Designing a minibinder against a RelE/ParE family toxin

The surface we are covering is a helical stretch and its neighbouring loops, where charged side chains mingle with hydrophobic ones. It belongs to a type II toxin-antitoxin system RelE/ParE family toxin from the Patescibacteria group. All the structures and effects on binding come from a prediction model, and none from laboratory measurement.

Here is the target: MVRYQVLTHRAVKKFIDTLDRPRRARIDRFYEIFVLYGNALPVKYLKKIASRVWELRPGDVRLFLTIKGNTGYVVHAIYKKTQKTPKKDLDLAIKRIKEEVG

And here is the starting binder, 90 residues long: EFMPLNVPLDDDDDDGEEDLEGLPPEVQFHIRIYNFVRRQAREFARRRLTDAAAYVEGIVAFLRRHAGARGEQLEFARYVARKLVRRALQ

This is the structural model for those sequences.
Amino acid sequence: MVRYQVLTHRAVKKFIDTLDRPRRARIDRFYEIFVLYGNALPVKYLKKIASRVWELRPGDVRLFLTIKGNTGYVVHAIYKKTQKTPKKDLDLAIKRIKEEVG
Amino acid sequence: EFMPLNVPLDDDDDDGEEDLEGLPPEVQFHIRIYNFVRRQAREFARRRLTDAAAYVEGIVAFLRRHAGARGEQLEFARYVARKLVRRALQ
Repeated sequence: MVRYQVLTHRAVKKFIDTLDRPRRARIDRFYEIFVLYGNALPVKYLKKIASRVWELRPGDVRLFLTIKGNTGYVVHAIYKKTQKTPKKDLDLAIKRIKEEVG
Repeated sequence: EFMPLNVPLDDDDDDGEEDLEGLPPEVQFHIRIYNFVRRQAREFARRRLTDAAAYVEGIVAFLRRHAGARGEQLEFARYVARKLVRRALQ
């Protein structure tokens, strides 16, 4: 079975380090399930929200990533505050993907 | 710069409830495997055990014998157990 990997941008790691322990543990679990399934994860876990942007959905945290080969590159993270992803956060994720992932 | 995420294993015993309803049974089972393995890795640390390899194989054997895990489910279990028990050892 081909396994994925997840690499996390330094800024996102800093965000995750500010979270409480339950949220950090949940994110770790979501990462490991992503390692197994990649982009085949159900929409409840992983949703494509733009041509190169996926949204991982652990609880009330949203992680934005691009998938390149077998690697998910997590570029941005926010607390979920609305049902829709804010345009500014999507735009930031797109920019970081282009500039720092290629 | 990008790096692997390394969440400390000594986080609280309640790592948040995950809503499994509506997920395919296969996905639900993998999540349950992860949760079980994480609990065992925390037990390894709490008991200050040192034989990581034996403990990992004990986890895998239990899942095979008592939870019905087979094939890639056991491979996933072993992979996660090695990762999390190693964190508990160090």

At the outset, the binder's N-terminal tail lies along the target around Leu7 to Arg10. Its acidic first helix faces the target's arginines and Lys44, while its second and fourth helices cover the target from Asp28 to Tyr37. Every replacement is made in the binder, on the running best, which is initially this design.

Candidate 1. Given threonine in place of Val7, valine in place of Ile31 and arginine in place of Tyr79, the binder is predicted to bind the target more readily. Tyr79 rests against the target's Arg3 and Val35; arginine instead forms a salt bridge with Glu32, despite the like charge of Arg3 nearby. Thr7 keeps the target's Arg24 but leaves Asp28, and Val31 keeps Ile33 but leaves Tyr45. The binder's Phe76 and Val80 also settle against Glu32, and its Lys83 pairs with Asp28. Better engagement of these acids may explain the gain, though no replacement can be credited alone. This becomes the running best.

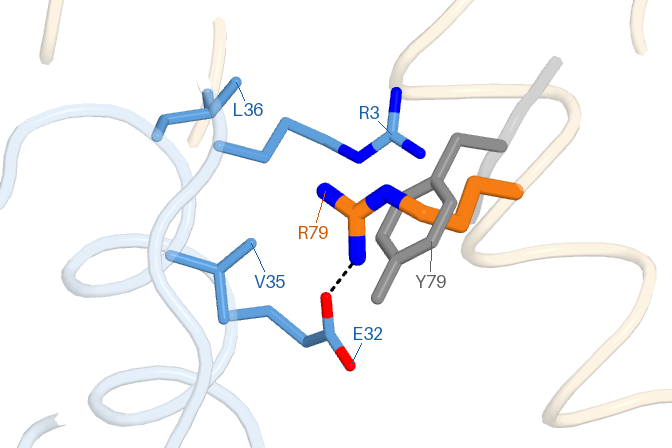
Arginine in place of Tyr79 near the target's Arg3, Glu32, Val35 and Leu36, with the old side chain gray, the new one orange and target residues blue. Only one of the repeated predictions is pictured each time, with dashes for its possible hydrogen bonds; the discussion ignores those that don't recur across predictions.

Candidate 2. The predicted affinity conferred by glycine in place of Ala52 exceeds that of the running best. Neither residue, in the third helix, makes steady contact with the target, so the contacts offer no explanation. We carry the glycine forward.

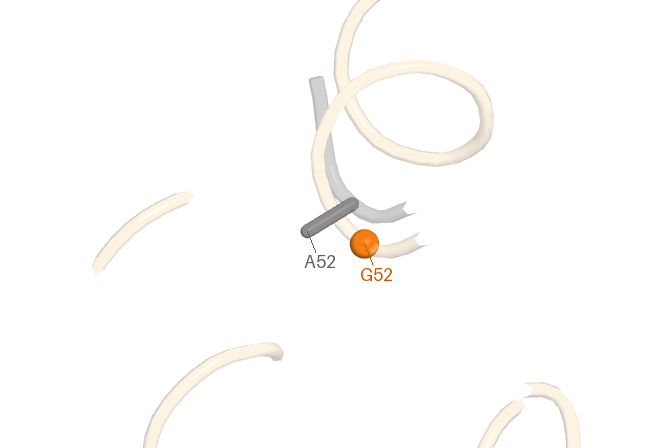
Glycine in place of Ala52, with no target residue close enough to draw.

Candidate 3. Applied to this binder, tyrosine in place of Met3 is predicted to be severely detrimental to binding. In the tail, methionine lies against the target's Arg10 and Lys13. Tyrosine preserves the backbone hydrogen bond to Thr8 and the Arg10 contact, but loses Lys13. A rigid ring may fit the docked tail less well than a flexible chain. We keep methionine.

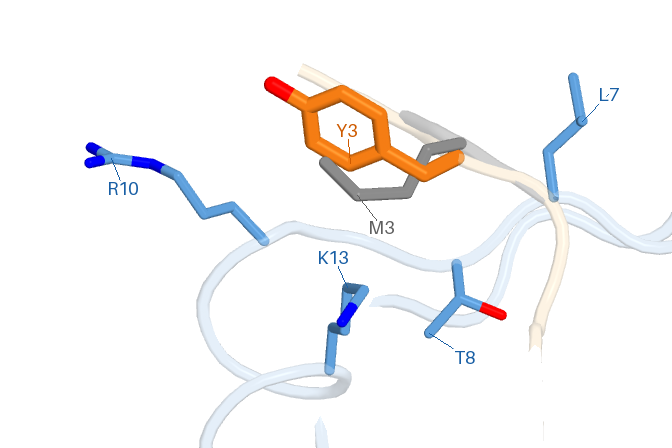
Tyrosine in place of Met3, beside the target's Leu7, Thr8, Arg10 and Lys13.

Candidate 4. With glutamine in place of Glu1, the binder is expected to bind much as before. The backbone hydrogen bond to the target's Arg10 persists, and a like-charge encounter with its Glu100 becomes a neutral contact. Elsewhere, the binder's Asp10 leaves the target's Arg21. Removing the apparent repulsion brings no net benefit, and the running best stands.

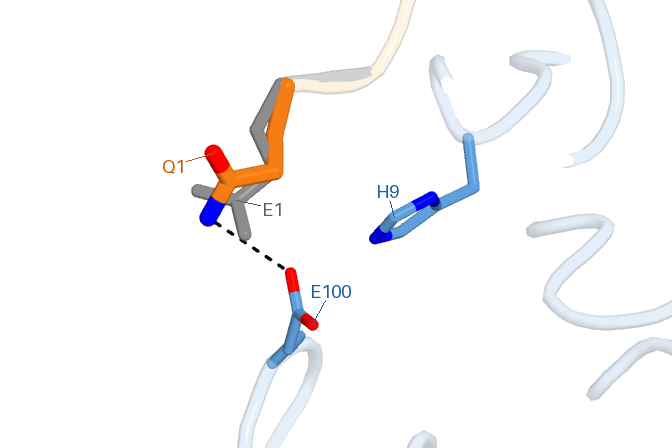
Glutamine in place of Glu1, near the target's His9 and Glu100.

Candidate 5. The computed affinity with serine in place of Phe2, leucine in place of Val31 and glutamine in place of Arg79 falls far below that of the running best. The model cannot place this binder reliably, so we know only the old contacts: Phe2 among the target's Leu7, Tyr73, Val75 and their neighbours, Val31 against Ile33, and Arg79 paired with Glu32. Any of these changes could be responsible, and none is kept.

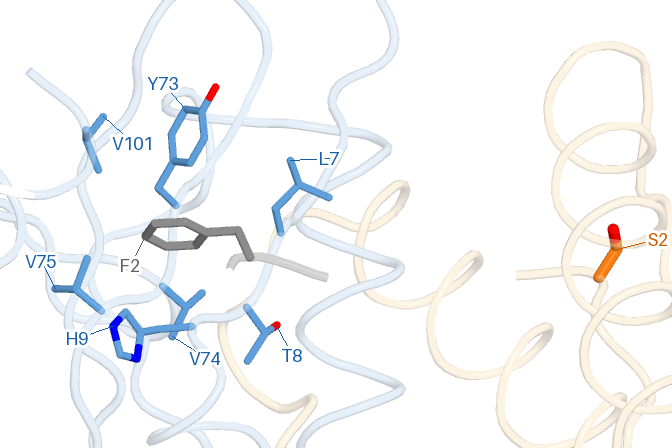
Serine in place of Phe2, laid onto the earlier design's pose near the target's Leu7, His9, Tyr73 and Val75.

Candidate 6. Glutamate in place of Asp19 is predicted to be neutral for binding. In the running best, this first-helix aspartate forms salt bridges with the target's Arg26 and Arg29 and touches Phe30. Glutamate does the same and also leans on Arg26, suggesting that charge matters more here than length. We stay with aspartate.

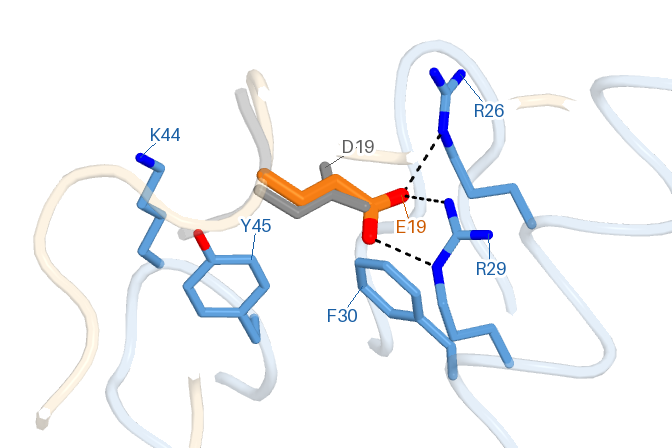
Glutamate in place of Asp19, among the target's Arg26, Arg29, Phe30, Lys44 and Tyr45.

Candidate 7. Carrying tyrosine in place of Leu20, isoleucine in place of His30 and glutamate in place of Arg79, the binder is predicted to bind less readily. Position 20 only grazes the target either way. Isoleucine sits against the target's Leu36 and Tyr37 but cannot make histidine's hydrogen bond to Tyr37. Glu79 pairs with the target's Arg3, giving up Glu32, and the binder's Lys83 loses its bridge to Asp28. The new ion pair apparently does not repay these losses, and we set the candidate aside.

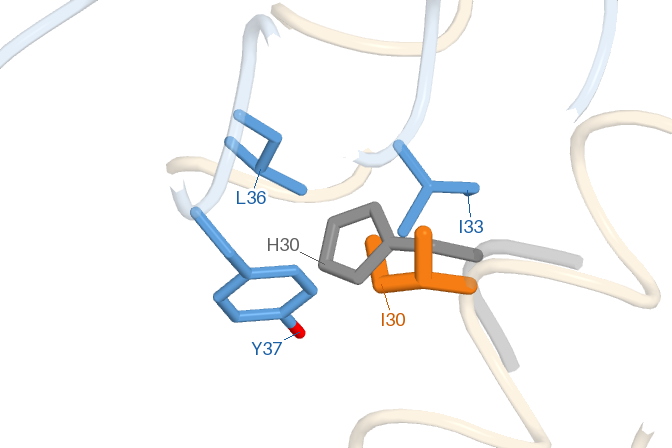
Isoleucine in place of His30, facing the target's Ile33, Leu36 and Tyr37.

Candidate 8. The modelled affinity with threonine in place of Lys83, valine in place of Leu84 and valine in place of Arg87 trails the running best by a wide margin. No dependable pose emerges. Beforehand, Lys83 bridges the target's Asp28 and Glu32, Arg87 pairs with Asp28, and Leu84 merely brushes it. Stripping positive charge from the fourth helix opposite these acids is the likely cause. We keep the original residues.

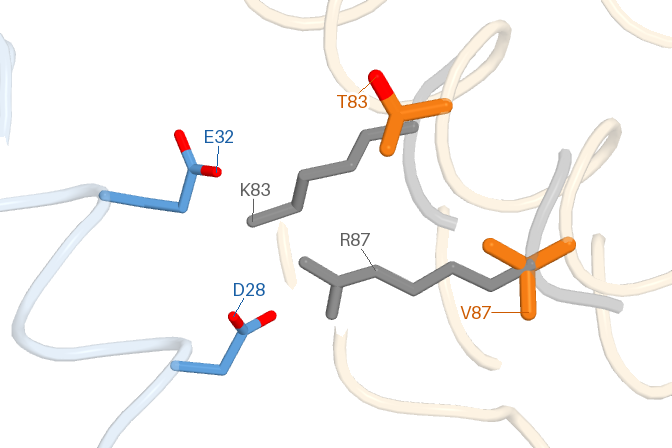
Threonine in place of Lys83 and valine in place of Arg87, with the target's Asp28 and Glu32.

Candidate 9. Together, tyrosine in place of Thr7 and glutamine in place of Phe76 are predicted to harm binding greatly. Tyr7 reaches beyond the target's Arg24 to Ile16 and hydrogen bonds with Asp17. Gln76 keeps the target's Leu36 and hydrogen bonds with Arg3, but leaves Glu32. The binder also loses Val80's contact with Glu32 and His30's bond to Tyr37. New hydrogen bonds seem poor compensation for loosening the helices' fit, and both replacements are dropped.

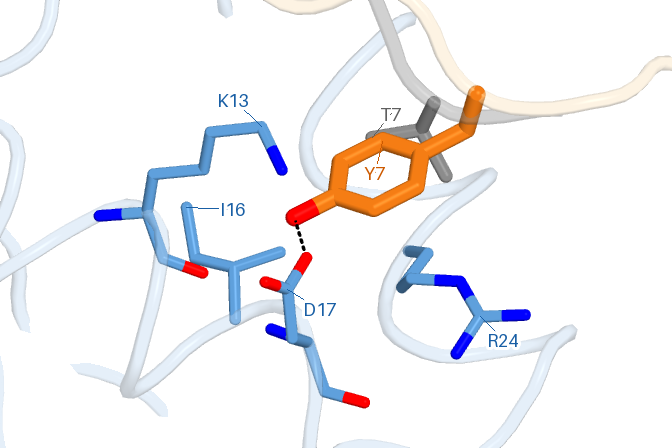
Tyrosine in place of Thr7, near the target's Lys13, Ile16, Asp17 and Arg24.

Candidate 10. Given lysine in place of Pro4, glutamate in place of Asp19 and lysine in place of Arg87, the binder is expected to bind about as before. Lys4 only skims the target's Leu7, where proline sits more closely. Glu19 retains the bridges to the target's Arg26 and Arg29, and Lys87 the bridge to Asp28. Conserving both charges plausibly explains the tolerance. The running best is unchanged.

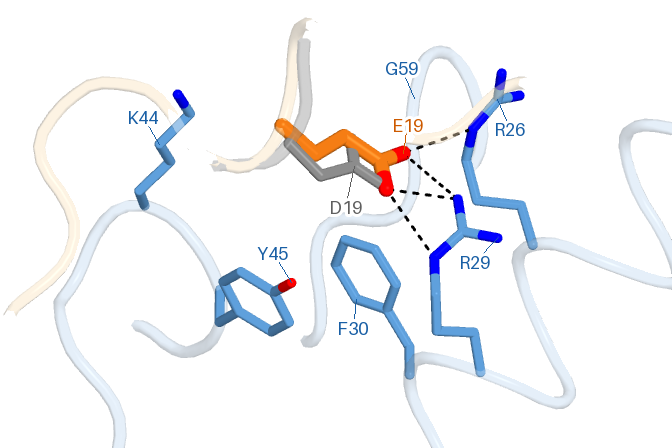
Glutamate in place of Asp19, with the target's Arg26, Arg29, Phe30, Lys44 and Tyr45 nearby.

Candidate 11. The predicted affinity with tyrosine in place of Glu1, histidine in place of Leu5 and asparagine in place of Asp13 trails that of the running best. Position 1 loses its backbone bond to the target's Arg10, and position 5 its hydrophobic contact with Ile16 and Tyr31. Position 13 still just brushes the target's Pro22. The tail seems partly dislodged with nothing gained in return, and we keep none of these.

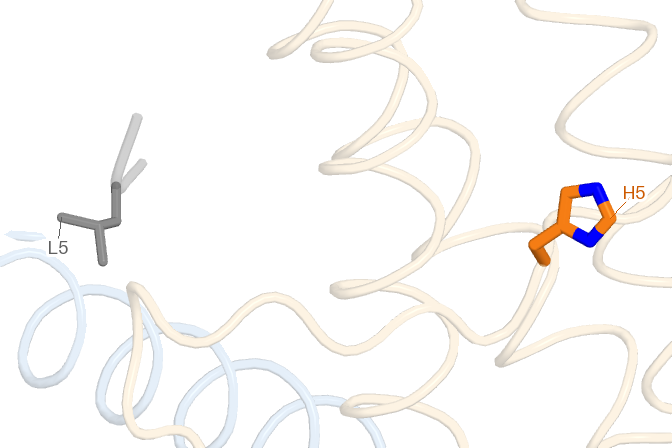
Histidine in place of Leu5, with the old binder laid onto the new pose and no target residue close enough to draw.

Candidate 12. Applied together, glutamate in place of Met3, aspartate in place of Pro24 and proline in place of Glu26 are predicted to be detrimental. Glu3 holds the target's Thr8 and Lys13 but leaves Arg10. Asp24 gives up proline's contact with the target's Pro42, while Pro26 trades side-chain contact with Tyr37 for a backbone hydrogen bond. Lost nonpolar contact may be the cost, and the running best stays.

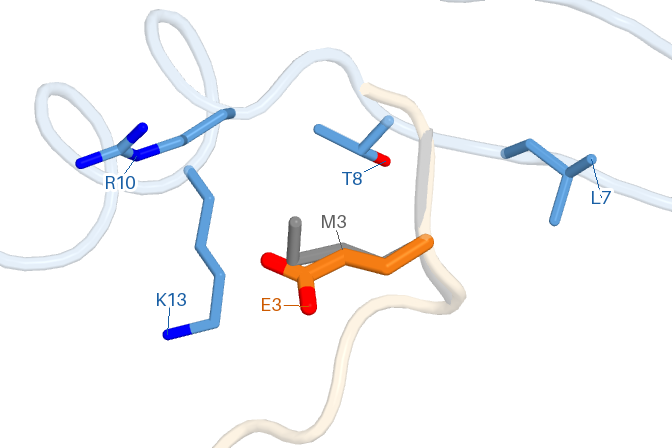
Glutamate in place of Met3, beside the target's Leu7, Thr8, Arg10 and Lys13.

Candidate 13. With tryptophan in place of Met3 and tyrosine in place of Leu84, the binder is predicted to bind far less readily. Trp3 retains only the backbone bond to the target's Thr8, echoing the trouble with tyrosine there. Tyr84 gains a hydrogen bond to the target's Asp28, but the binder's Val80 and Lys83 no longer lie against Glu32. Either bulky ring could be disturbing the fit, and neither is kept.

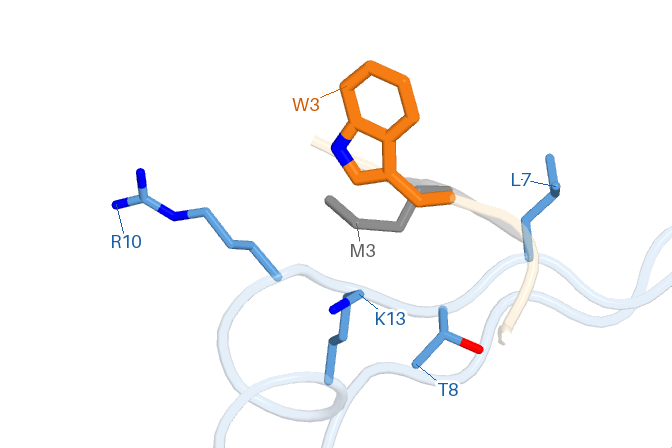
Tryptophan in place of Met3, near the target's Leu7, Thr8, Arg10 and Lys13.

Candidate 14. The computed affinity with glutamine in place of Glu18, methionine in place of Val31 and histidine in place of Lys83 lies far below that of the running best. Position 18 is marginal before and after, and Met31 adds the target's Arg29 to its Ile33 contact. Histidine, shorter than lysine and mostly uncharged, loses the bridges to the target's Asp28 and Glu32, and the binder's Tyr34 loses its bond to Asp28. As in candidate 8, suspicion falls on removing Lys83, though it is never changed alone. We discard all three.

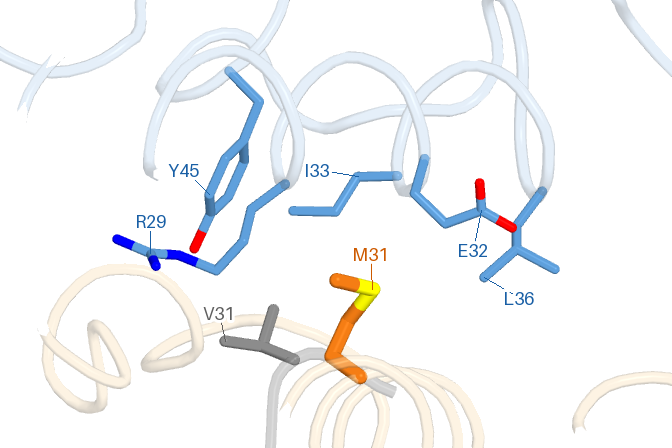
Methionine in place of Val31, among the target's Arg29, Glu32, Ile33, Leu36 and Tyr45.

Candidate 15. Alanine in place of Arg38 is predicted to be highly detrimental. From the second helix, arginine lies against the target's Ala25 and forms a salt bridge with Asp28; alanine reaches neither. Because this replacement comes alone, it is our clearest evidence that a long, positive side chain suits this spot. Arginine stays.

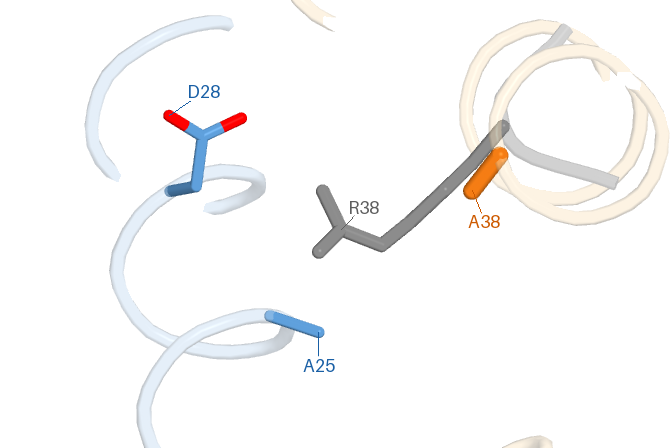
Alanine in place of Arg38, opposite the target's Ala25 and Asp28.

Candidate 16. Given glutamine in place of Phe2 and tryptophan in place of Asp13, the binder is predicted to bind more readily. Yet neither new residue contacts the target steadily. Phenylalanine's whole hydrophobic cluster is gone, as are the tail's backbone bonds to the target's Thr8 and Arg10 and the light touch of position 13 on Pro22. The contacts do not explain the gain, but they suggest that the docked tail is dispensable. This becomes the running best.

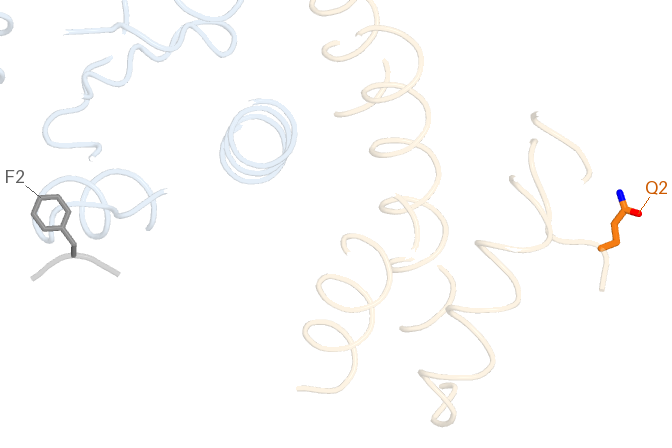
Glutamine in place of Phe2, with the old binder laid onto the new pose and no target residue close enough to draw.

Candidate 17. The predicted affinity with valine in place of Met3, alanine in place of Glu17 and aspartate in place of Glu26 roughly equals that of the running best. Positions 3 and 17 have no steady partner before or after, which may be why position 3 now tolerates change. Asp26 turns a glancing contact with the target's Tyr37 into a hydrogen bond, without evident benefit. We do not adopt these replacements.

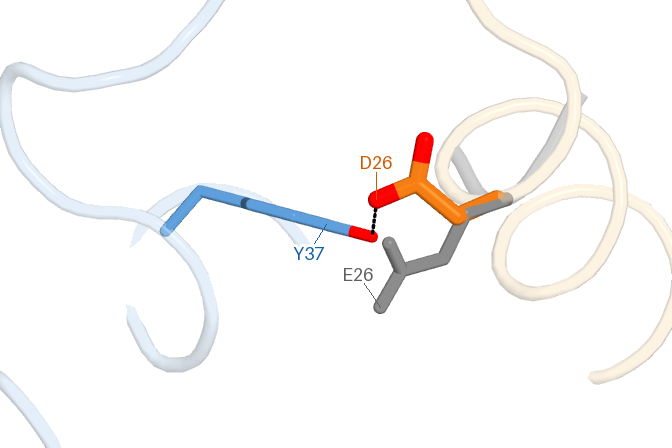
Aspartate in place of Glu26, beside the target's Tyr37.

Candidate 18. Alanine in place of Asp11 is predicted to be neutral for binding. In the starting design this aspartate pairs with the target's Arg24, but in the running best it has no steady contact, and neither does alanine. There seems little to lose, and the running best stands.

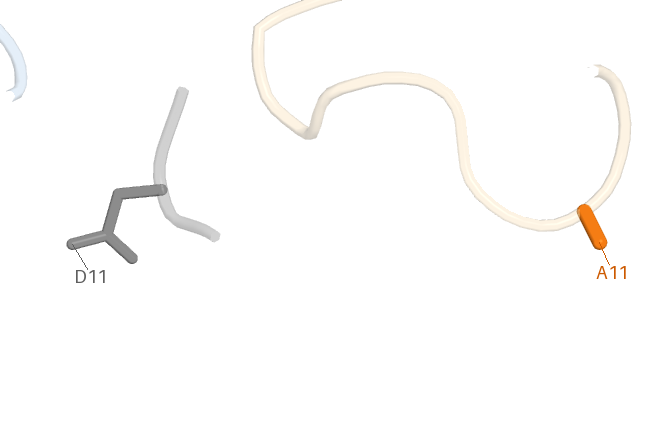
Alanine in place of Asp11, with the old binder laid onto the new pose and no target residue close enough to draw.

The overall best is candidate 16, carrying Gln2, Thr7, Trp13, Val31, Gly52 and Arg79. Its interface is confidently modelled, and its predicted binding is far better than that of the starting design.

Its sequence is: EQMPLNTPLDDDWDDGEEDLEGLPPEVQFHVRIYNFVRRQAREFARRRLTDGAAYVEGIVAFLRRHAGARGEQLEFARRVARKLVRRALQ

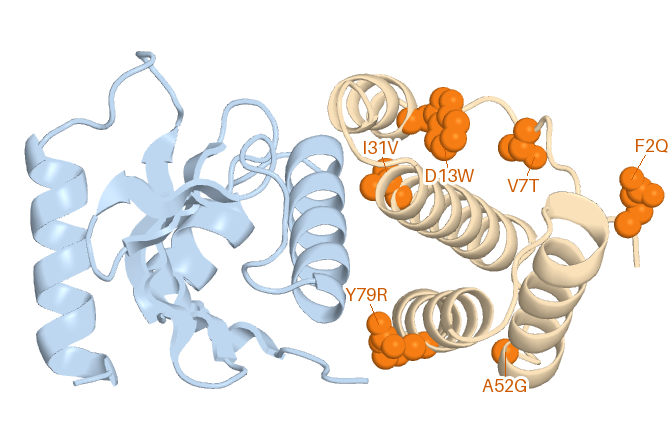
The whole final complex, with the target pale blue, the binder pale orange and side chains that differ from the start as orange spheres.

So what does this target want? Above all, the predictions favor long, positive side chains around its Asp28 and Glu32, supplied by the binder's Arg38, Arg79, Lys83 and Arg87, with lysine apparently serving equally at 87. Opposite the target's Arg26 and Arg29 they favor an acid, either aspartate or glutamate, at binder position 19, joined in the final model by Glu18 pairing with Arg26.

Around these charges, the favored design puts the nonpolar Leu23, Val27, Val31 and Phe76 against the target's Pro42, Tyr37, Ile33 and Leu36, respectively. The binder's His30, Tyr34 and Asn35 add hydrogen bonds to the target's Tyr37, Asp28 and Arg29. Several of these positions are never varied, so their support is structural only.

The predictions argue against removing the positive charges, trading helix packing for scattered hydrogen bonds, and putting a large ring at binder position 3 while the tail is docked. They do not require the tail to dock at all: the favored interface rests on the first, second and fourth helices and the loop joining the first two.